Biochemist: A phenylalanine, set in a helix among isoleucines and charged residues, marks this site. The target is a DNA polymerase beta domain protein region from the Bacteroidota/Chlorobiota group, and the binder is an antibody Fv, numbered sequentially along each chain.

Target: METTQNIANKLSKLKVRLKERYPISSMALFGSYARNEQTDTSDVDIMVEFDGKIGIRFIDLANEIEKALGLKVDLVSKKGIKEQYLNTILSDLIYV

Starting Fv: VH: EVQLQQSGPELVKPGASVKVSCKASGYTSTNDFIYWVKQNHGESLEWIAYIDLRDEGTFYNQKFQGKATVTLDKSSSTAFMHLNSLTSEDSAVYYCAREGRYSDFWGQGTLVTVSA VL: QAVVTQESALTTSPGETVTLTCRSSTGALADDYFVNWVQEKPDHLFSGLIGHTSNRYPGVPARFSGSLTGDKAVLTITGAQTEDEAIYFCALISSDSMVFGGGTKLTVL

In silico complex, binder last:
């Protein structure tokens, strides 16, 4: 089971490489990893924002992050989060 | 396992329109993309368009701008491609495909024949 | 828009390793593109094999692998089998386009 700090550190380093290939403006952990409530079966919940068009490469980005972390990843865009859930997610964010 | 079922073959006259359907079964994910492909005489593949299932955003190959329109009916898990102003050059087999995190599933194809 | 070039045909034998290549007319496969590989078997049976350049989809035999070498994407079949006789397409994918190669017809004798 990975610690929140280890995942955050890995994501911070990975983000530098990802920004060379994807129009990422921000990246943050949320969910169980951000609250330190993760289990061995928990997905890593990651929210991203983009400053350009991503399109179908959203899938490729999610796959690339999952491969780099070696853990199941649930990637969401901030734009795609329904407003009724947004405040809860924003209170948990750990930006990397 | 996702299966994509396309509508049956179409035989139409020049100037007509067709609407091809692509229904997903067995699994649905809002993070997937449905894309449409034209196969000319069993040889080359041309991408027509894709639709993002998250927000129904669409992206078109410039060659097919004005020719094709893609839409989604979320309640039936069915995507549609509408082709207008058909000519003999539009005769082909058309495929839908669904790309997700762990899969790229293809429909069985829809033959469209435009005949005077 | 880029032109994607593949070998038109390749012949191999059962047990041999064969490589299929996929090149962009614009040179290097840049940070803006990822490559998918799709198999077409007889009667227009299409199946995705590889996504995101090197990720083999679940259920695809381990003998299939994808990689990026310099300015080309490569599909490798390690220990080809007779059922691998098919047409193989690559597709270069960006945020606003997909461009398919012409396809490689693989014959396994």
């Amino acid at each position: 089971m990975e610690t929140t700090q280890n995942i955050a550190n890995k994501l911070s380093k990975l983000k530098v490489r990802l920004k060379e290939r994807y129009p990422i403006s921000s990246m943050a952990l949320f969910g169980s990893y951000a609250r330190n409530e993760q289990t061995d079966t928990s997905d890593v919940d990651i929210m991203v924002e983009f400053d350009g068009k991503i399109g179908i490469r959203f899938i490729d980005l999610a796959n690339e992050i999952e491969k780099a972390l070696g853990l199941k990843v649930d990637l969401v865009s901030k734009k795609g989060i329904k407003e009724q859930y947004l405040n809860t997610i924003l209170s948990d964010l750990i930006y990397v | 396992e996702v299966q994509l079922q396309q509508s049956g073959p179409e035989l139409v006259k020049p100037g007509a329109s067709v609407k091809v359907s692509c229904k997903a079964s067995g699994y649905t994910s809002t993070n997937d993309f449905i894309y449409w492909v034209k196969q000319n005489h069993g040889e080359s593949l041309e991408w027509i368009a894709y639709i993002d299932l998250r927000d129904e955003g669409t992206f078109y190959n410039q060659k097919f701008q004005g020719k094709a329109t893609v839409t989604l009916d979320k309640s039936s898990s069915t995507a549609f491609m509408h082709l207008n102003s058909l000519t003999s050059e539009d005769s082909a087999v058309y495929y839908c495909a669904r790309e997700g995190r762990y899969s790229d599933f293809w429909g069985q194809g829809t033959l469209v024949t435009v005949s005077a | 828009q880029a032109v994607v070039t593949q070998e038109s045909a390749l012949t191999t034998s059962p047990g041999e390793t064969v490589t299929l290549t996929c090149r962009s007319s614009t040179g290097a496969l840049a940070d803006d593109y990822f490559v998918n590989w799709v198999q077409e078997k007889p009667d227009h049976l299409f199946s995705g094999l590889i996504g995101h350049t090197s990720n083999r989809y679940p259920g695809v035999p381990a003998r299939f692998s994808g990689s990026l070498t310099g300015d080309k994407a490569v599909l490798t079949i390690t220990g080809a089998q007779t059922e691998d006789e098919a047409i193989y397409f690559c597709a270069l994918i960006s945020s606003d386009s997909m461009v398919f190669g012409g396809g490689t017809k693989l014959t396994v004798l």

Structural biologist: All structures and binding effects here are computed with a model, not measured. Each variant is compared with the parent sequence, the best design so far, and replaces it only if predicted to bind better. Residues marked VH or VL are the binder's, and the rest are the target's.

Biochemist: VH Tyr50 in CDR-H2 lies against Gly55 and Ile56 and hydrogen-bonds to the Ile56 backbone, while VL Ser95 in CDR-L3 touches Ile54. Are VH Tyr50→Gln and VL Ser95→Trp tolerated together without loss of predicted affinity?

Structural biologist: No, predicted affinity drops sharply, and the model cannot place the Fv reliably. Losing the ring or crowding the target's loop could each be responsible.

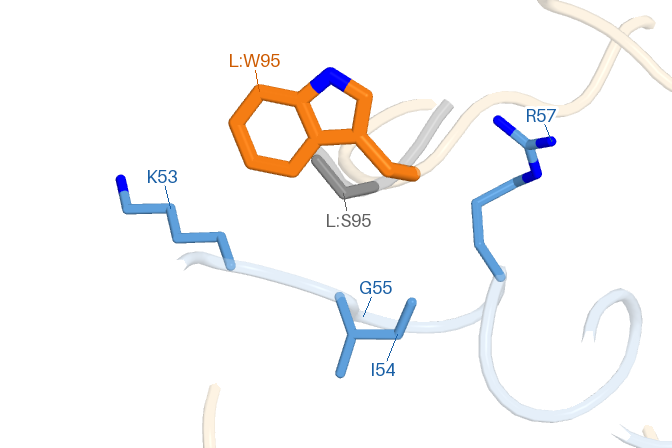
VL Ser95→Trp beside target Lys53, Ile54, Gly55 and Arg57, with the old side chain gray, the new one orange and the target blue. Each close-up shows one of several predicted models, with close polar atoms joined by dashes; the description keeps to bonds found in a majority of the models.

Biochemist: VH Glu99 in CDR-H3 grazes Ile56 and Ile59, and VL Phe34 in CDR-L1 rests on Arg57 and Asp60. I need a binder at least as good as the parent sequence. Does VH Glu99→Lys with VL Phe34→Val clear that bar?

Structural biologist: Yes, it is predicted to surpass it, and both mutations carry forward. VH Lys99 settles against Ile56 and VL Val34 keeps the same partners, though VL Asp31 loses a backbone hydrogen bond to Arg57. Lysine may suit a helix bearing Asp60 better than glutamate does, but neither mutation can be credited alone.

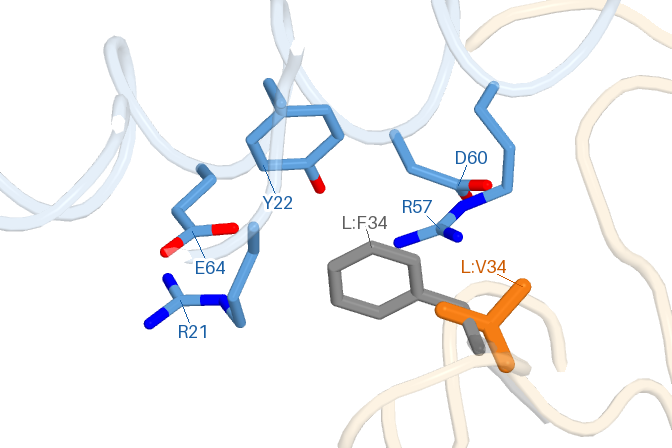
VL Phe34→Val near target Arg21, Tyr22, Arg57, Asp60 and Glu64.

Biochemist: VH Tyr102 in CDR-H3 hydrogen-bonds to Glu66, and VL Ser94 in CDR-L3 only brushes Ile56 and Arg57. Is the Fv a worse binder after VH Tyr102→Phe and VL Ser94→Arg?

Structural biologist: Yes, it is predicted to bind worse. Phenylalanine lacks the hydroxyl and hardly reaches Glu66, while VH Arg101 loses hydrogen bonds to Ala62 and Asn63. VL Arg94 stays marginal. CDR-H3 may be loosened, though either mutation could contribute.

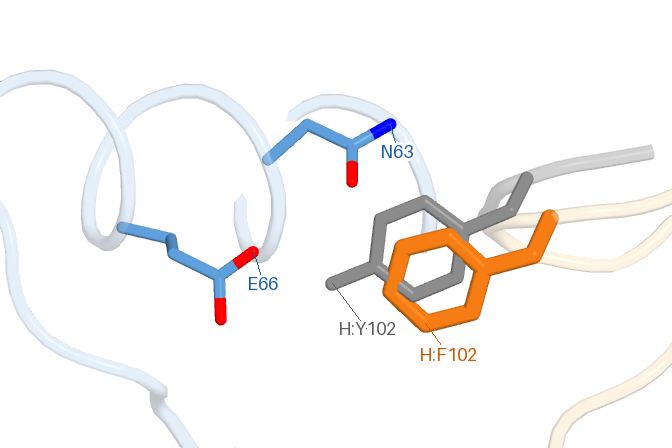
VH Tyr102→Phe with target Asn63 and Glu66.

Biochemist: VH Arg54 in CDR-H2 leans on Phe58, that helical phenylalanine, and hydrogen-bonds to Ser77. Is VH Arg54→Lys tolerated?

Structural biologist: Yes, and predicted affinity even improves, so it joins the parent sequence. The lysine keeps the charge but trades those contacts for one with Gly80. A slimmer side chain may fit more easily, though the contacts don't explain the gain.

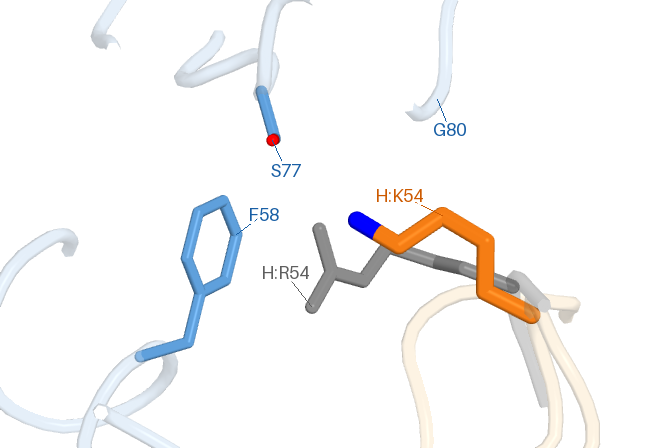
VH Arg54→Lys among target Phe58, Ser77 and Gly80.

Biochemist: VH Arg101 in CDR-H3 lies on Ala62, forms a salt bridge with Glu66, and hydrogen-bonds to Asn63 and the backbones of Ala62 and Val73. Does VH Arg101→Leu at least match the parent sequence?

Structural biologist: No, it falls short in the prediction. Leucine still nestles against Ala62, Asn63 and Glu66, and CDR-L2 picks up contacts, but the salt bridge and hydrogen bonds at this position vanish. Nonpolar contact apparently cannot replace them.

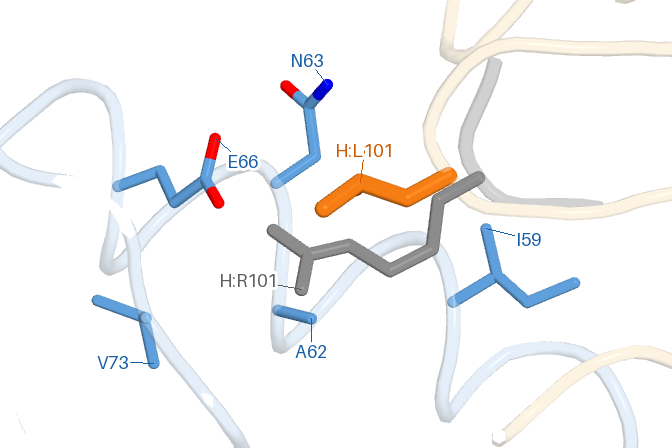
VH Arg101→Leu facing target Ile59, Ala62, Asn63, Glu66 and Val73.

Biochemist: Does the Fv bind worse with VH Arg101→Phe, which puts a ring in place of that arginine's polar network?

Structural biologist: Yes, it is predicted to bind far worse, with no dependable arrangement of the complex. The ring offers Glu66 no charge, and it is probably harder to accommodate than leucine.

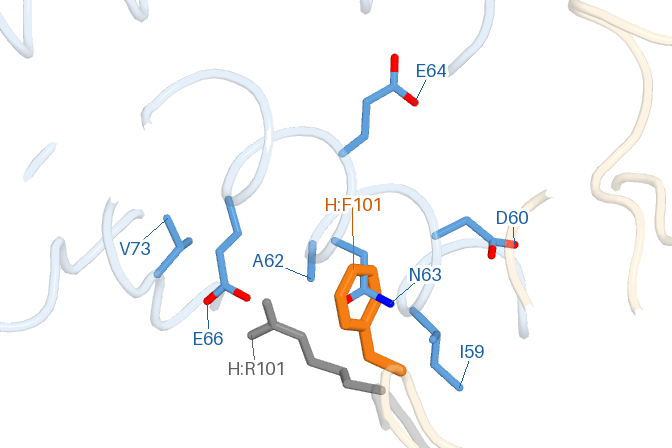
VH Arg101→Phe, overlaid on the parent's pose, near target Ala62, Asn63, Glu66 and Val73.

Biochemist: VH Phe59 in CDR-H2 covers Gly55. Is VH Phe59→Asp tolerated?

Structural biologist: Yes, with predicted affinity about unchanged, so the parent sequence keeps phenylalanine. The aspartate gives up Gly55 and forms a salt bridge with Lys53, which looks like an even trade.

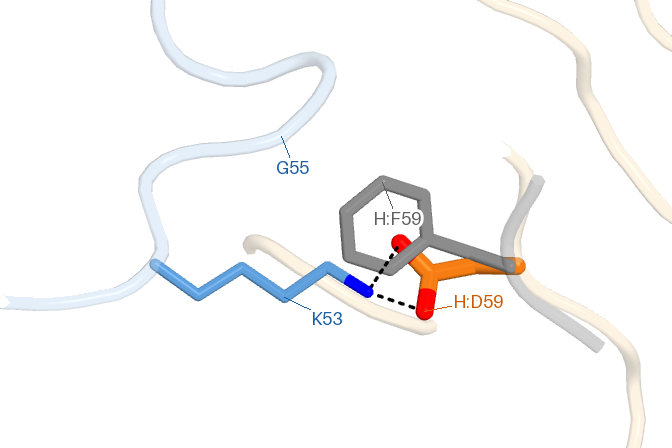
VH Phe59→Asp beside target Lys53 and Gly55.

Biochemist: VH Gly100 in CDR-H3 skims Ile59, and VL Ser94 has its faint contact with Ile56 and Arg57. Does VH Gly100→Pro with VL Ser94→Asn hold the parent's level?

Structural biologist: No, it is predicted to fall far short, and its placement on the target becomes uncertain. Proline could distort the loop just before VH Arg101, but its effect can't be separated from the asparagine's.

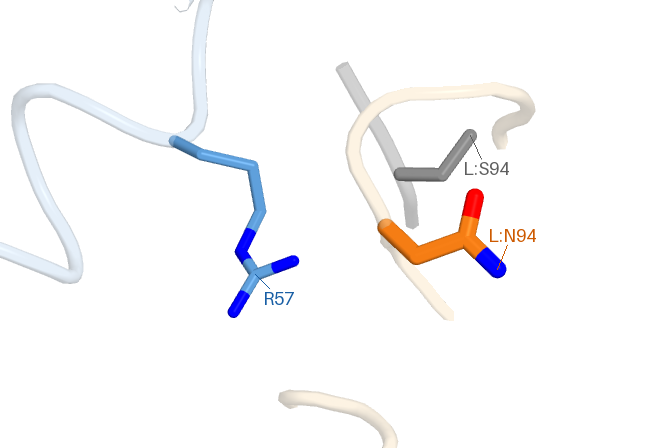
VL Ser94→Asn next to target Arg57.

Biochemist: Is binding worse after VH Tyr102→Leu alone, at the residue that hydrogen-bonds to Glu66?

Structural biologist: Yes, much worse in the model. Leucine makes no lasting contact with the target, and VH Arg101 loses its backbone hydrogen bond to Asn63. Tyrosine may help hold its neighbour in place, besides reaching Glu66.

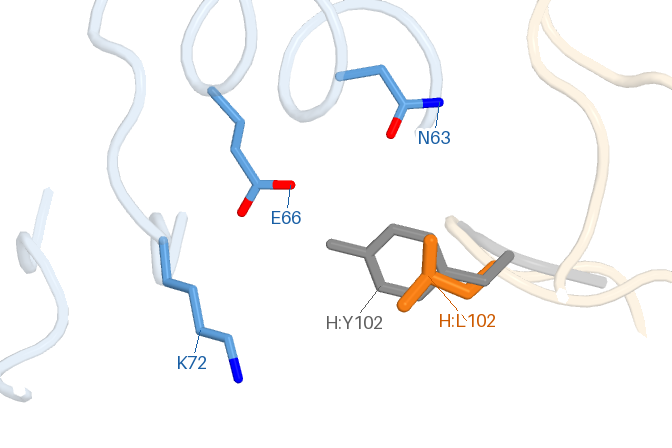
VH Tyr102→Leu with target Asn63, Glu66 and Lys72.

Biochemist: VH Lys99 now lies along Ile56 and Ile59. Is VH Lys99→Trp tolerated?

Structural biologist: No, the predicted loss is large, and no convincing complex emerges. Isoleucines might seem to welcome an indole, but the space probably suits a slender, flexible chain.

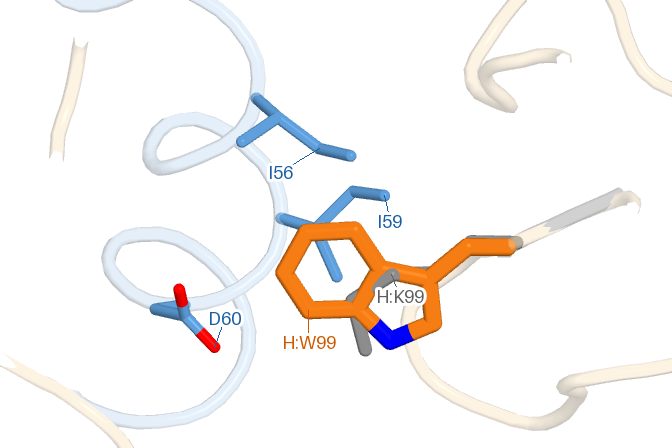
VH Lys99→Trp, overlaid on the parent's pose, near target Ile56, Ile59 and Asp60.

Biochemist: VL Val34 sits against Arg57 and Asp60. Is the VL Val34→Tyr variant at least as good as the parent sequence?

Structural biologist: Yes, it is predicted to be better, and becomes the new parent. Tyrosine leaves Arg57, keeps Asp60 and hydrogen-bonds to Glu64, so its reach and hydroxyl likely suit this acidic face. VL Ser95 also gains a hydrogen bond to the Ile54 backbone. VH Arg101 loses its backbone bond to Asn63, and VH Tyr102 its bond to Glu66, so neither bond seems essential.

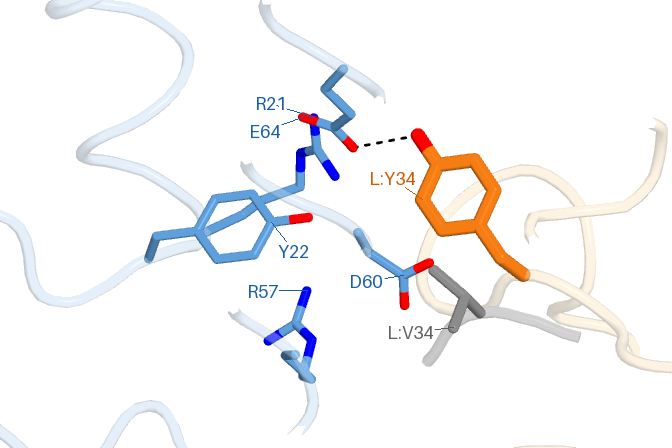
VL Val34→Tyr near target Arg21, Tyr22, Arg57, Asp60 and Glu64.

Biochemist: Does VH Lys99→Pro, at the contact with Ile56 and Ile59, make a worse binder?

Structural biologist: Yes, a far worse one by prediction, with no trustworthy binding geometry. Proline lacks lysine's reach and charge, and may also bend the base of CDR-H3.

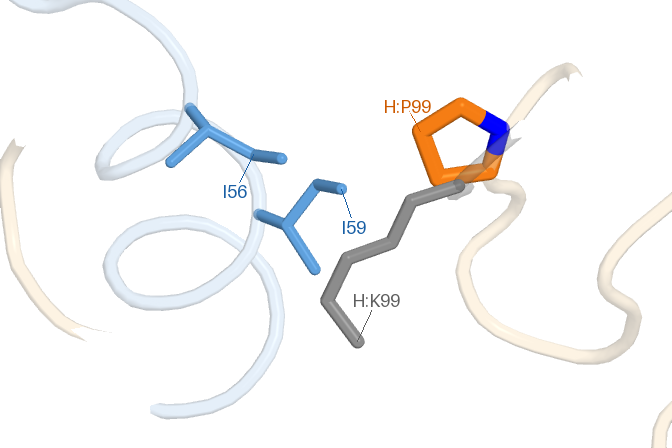
VH Lys99→Pro beside target Ile56 and Ile59.

Biochemist: VH Arg101 still engages Ala62, Asn63, Glu66 and the Val73 backbone. Is a small polar replacement, VH Arg101→Thr, tolerated?

Structural biologist: No, predicted affinity falls steeply. Threonine only grazes the helix, and VH Lys99 slips off Ile56. VH Tyr102 regains Glu66 and touches Lys72 without making up the loss. Polarity without length or charge seems insufficient.

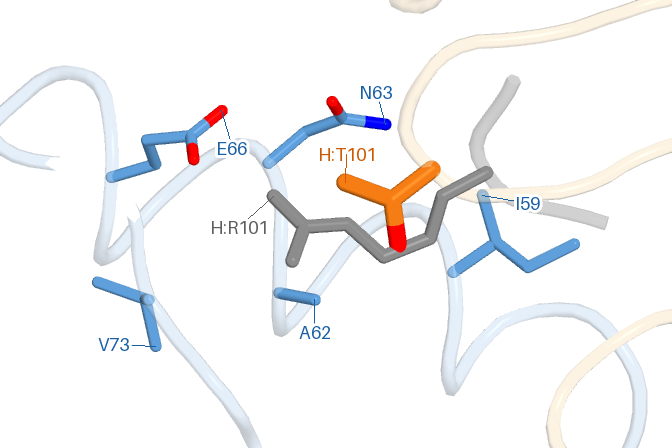
VH Arg101→Thr facing target Ile59, Ala62, Asn63, Glu66 and Val73.

Biochemist: VH Arg101→Tyr offers those same partners a longer side chain with a hydroxyl. Does it measure up to the parent sequence?

Structural biologist: No, it is predicted to fall well below, and the model finds no secure way to seat it. As with phenylalanine, a rigid, uncharged ring probably cannot follow arginine's path to Glu66 and Val73.

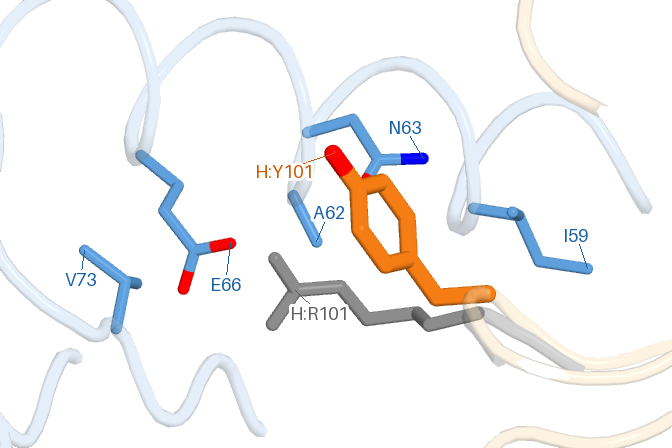
VH Arg101→Tyr, overlaid on the parent's pose, near target Ala62, Asn63, Glu66 and Val73.

Biochemist: VL Tyr34 contacts Asp60 and Glu64, and VL Ser54 in CDR-L2 hydrogen-bonds to Lys67. Is binding worse after VL Tyr34→Trp and VL Ser54→Lys?

Structural biologist: Yes, predicted binding is much weaker. Tryptophan keeps Asp60 but loses the Glu64 hydrogen bond, and VL Lys54 finds no stable partner, perhaps repelled by Lys67. Either could account for the drop.

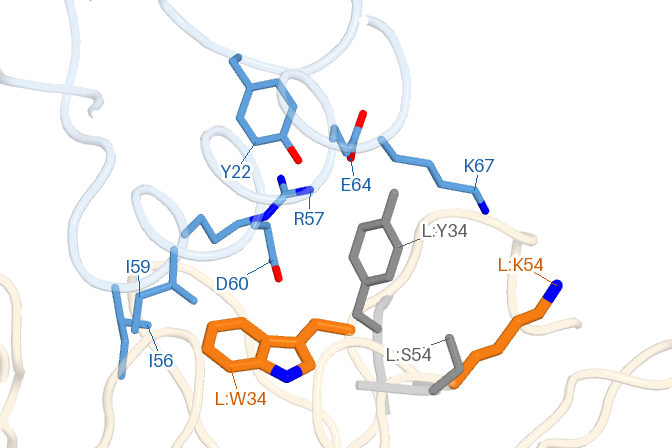
VL Tyr34→Trp and VL Ser54→Lys with target Arg57, Asp60, Glu64 and Lys67.

Biochemist: VH Asn31 in CDR-H1 just brushes Phe58 and Leu75, and VH Tyr50 holds Gly55 and Ile56. Are VH Asn31→Phe and VH Tyr50→Trp tolerated?

Structural biologist: No, the model predicts a heavy loss. VH Phe31 meets Phe58, and VH Trp50 still covers Gly55 and Ile56, but its hydrogen bond to the Ile56 backbone is gone. VH Phe59 leaves Gly55, and VL Ser95 loses its bond to Ile54. Added bulk may disturb the grip on this loop despite new hydrogen bonds elsewhere, though neither mutation is isolated.

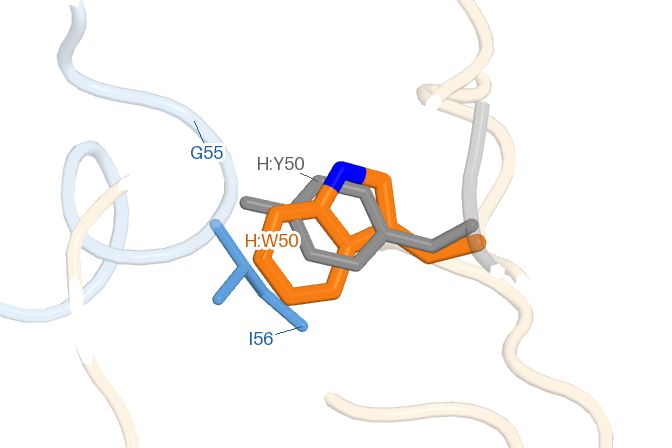
VH Tyr50→Trp against target Gly55 and Ile56.

Biochemist: Does VL Tyr34→Asp, replacing the ring that rests on Asp60 and bonds to Glu64, keep up with the parent sequence?

Structural biologist: No, it trails far behind in the prediction. The aspartate loses Glu64 and brings a negative charge close to Asp60, so repulsion is a likely cause.

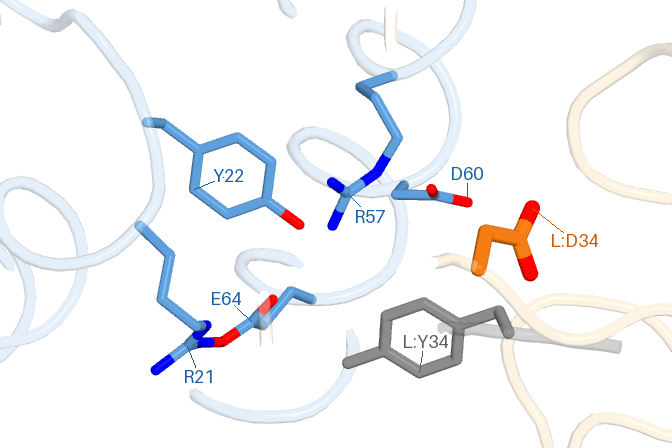
VL Tyr34→Asp near target Arg21, Tyr22, Arg57, Asp60 and Glu64.

Biochemist: VL Asp32 in CDR-L1 hardly touches Arg57, while VH Tyr50 has Gly55 and its hydrogen bond to Ile56. Is the Fv worse after VH Tyr50→His and VL Asp32→Gly?

Structural biologist: No, it is predicted to bind about the same, so the parent stays. Histidine loses Gly55 but keeps both the contact and the backbone hydrogen bond with Ile56, and VL Gly32 merely skims Arg21. A modest ring that preserves this bond may suffice, although the paired mutation and shifts elsewhere could mask a cost.

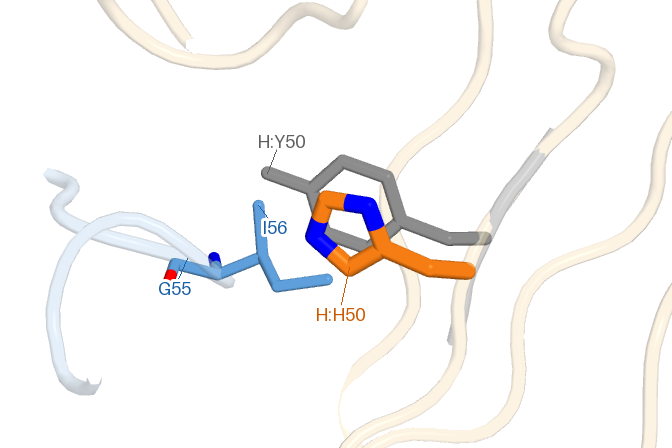
VH Tyr50→His against target Gly55 and Ile56.

Biochemist: Which design comes out best overall?

Structural biologist: The one carrying VH Arg54→Lys, VH Glu99→Lys and VL Phe34→Tyr, the last reached by way of valine. It is predicted to bind far better than the starting Fv, with a confidently modelled interface.

Final Fv: VH: EVQLQQSGPELVKPGASVKVSCKASGYTSTNDFIYWVKQNHGESLEWIAYIDLKDEGTFYNQKFQGKATVTLDKSSSTAFMHLNSLTSEDSAVYYCARKGRYSDFWGQGTLVTVSA VL: QAVVTQESALTTSPGETVTLTCRSSTGALADDYYVNWVQEKPDHLFSGLIGHTSNRYPGVPARFSGSLTGDKAVLTITGAQTEDEAIYFCALISSDSMVFGGGTKLTVL

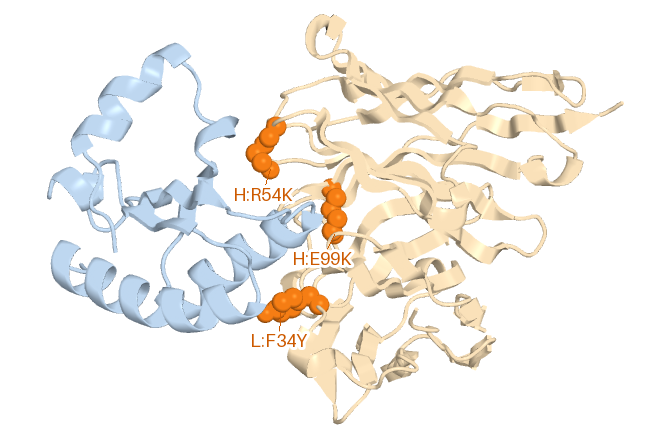
The final complex, with the target pale blue, the Fv pale orange and the side chains that differ from the start as orange spheres.

Biochemist: So what does this target want from a binder?

Structural biologist: The predictions favor covering its nonpolar patch and pairing with the acidic helix face beside it. VH Phe33 spans Gly55, Ile56, Phe58 and Ile59, though its role is untested by mutation. VH Lys99 lies along the isoleucines, and VH 50 appears to need a ring that hydrogen-bonds to the Ile56 backbone, tyrosine or possibly histidine.

Along the helix, they favor arginine at VH 101 for Asn63, Glu66 and Val73, tyrosine beside it at VH 102, and tyrosine at VL 34 for Asp60 and Glu64. VL His52, Ser54 and Asn55 extend the contact to Lys67. At the edges, lysine is preferred to arginine at VH 54, here resting on Ser77, while VH 59 accepts phenylalanine or aspartate.

They argue against replacing VH Arg101, putting tryptophan or proline at VH 99, swapping VH Tyr102 for leucine, or placing an acid next to Asp60. Extra bulk around the Ile54 to Ile56 stretch also looks risky, though that evidence comes only from paired mutations.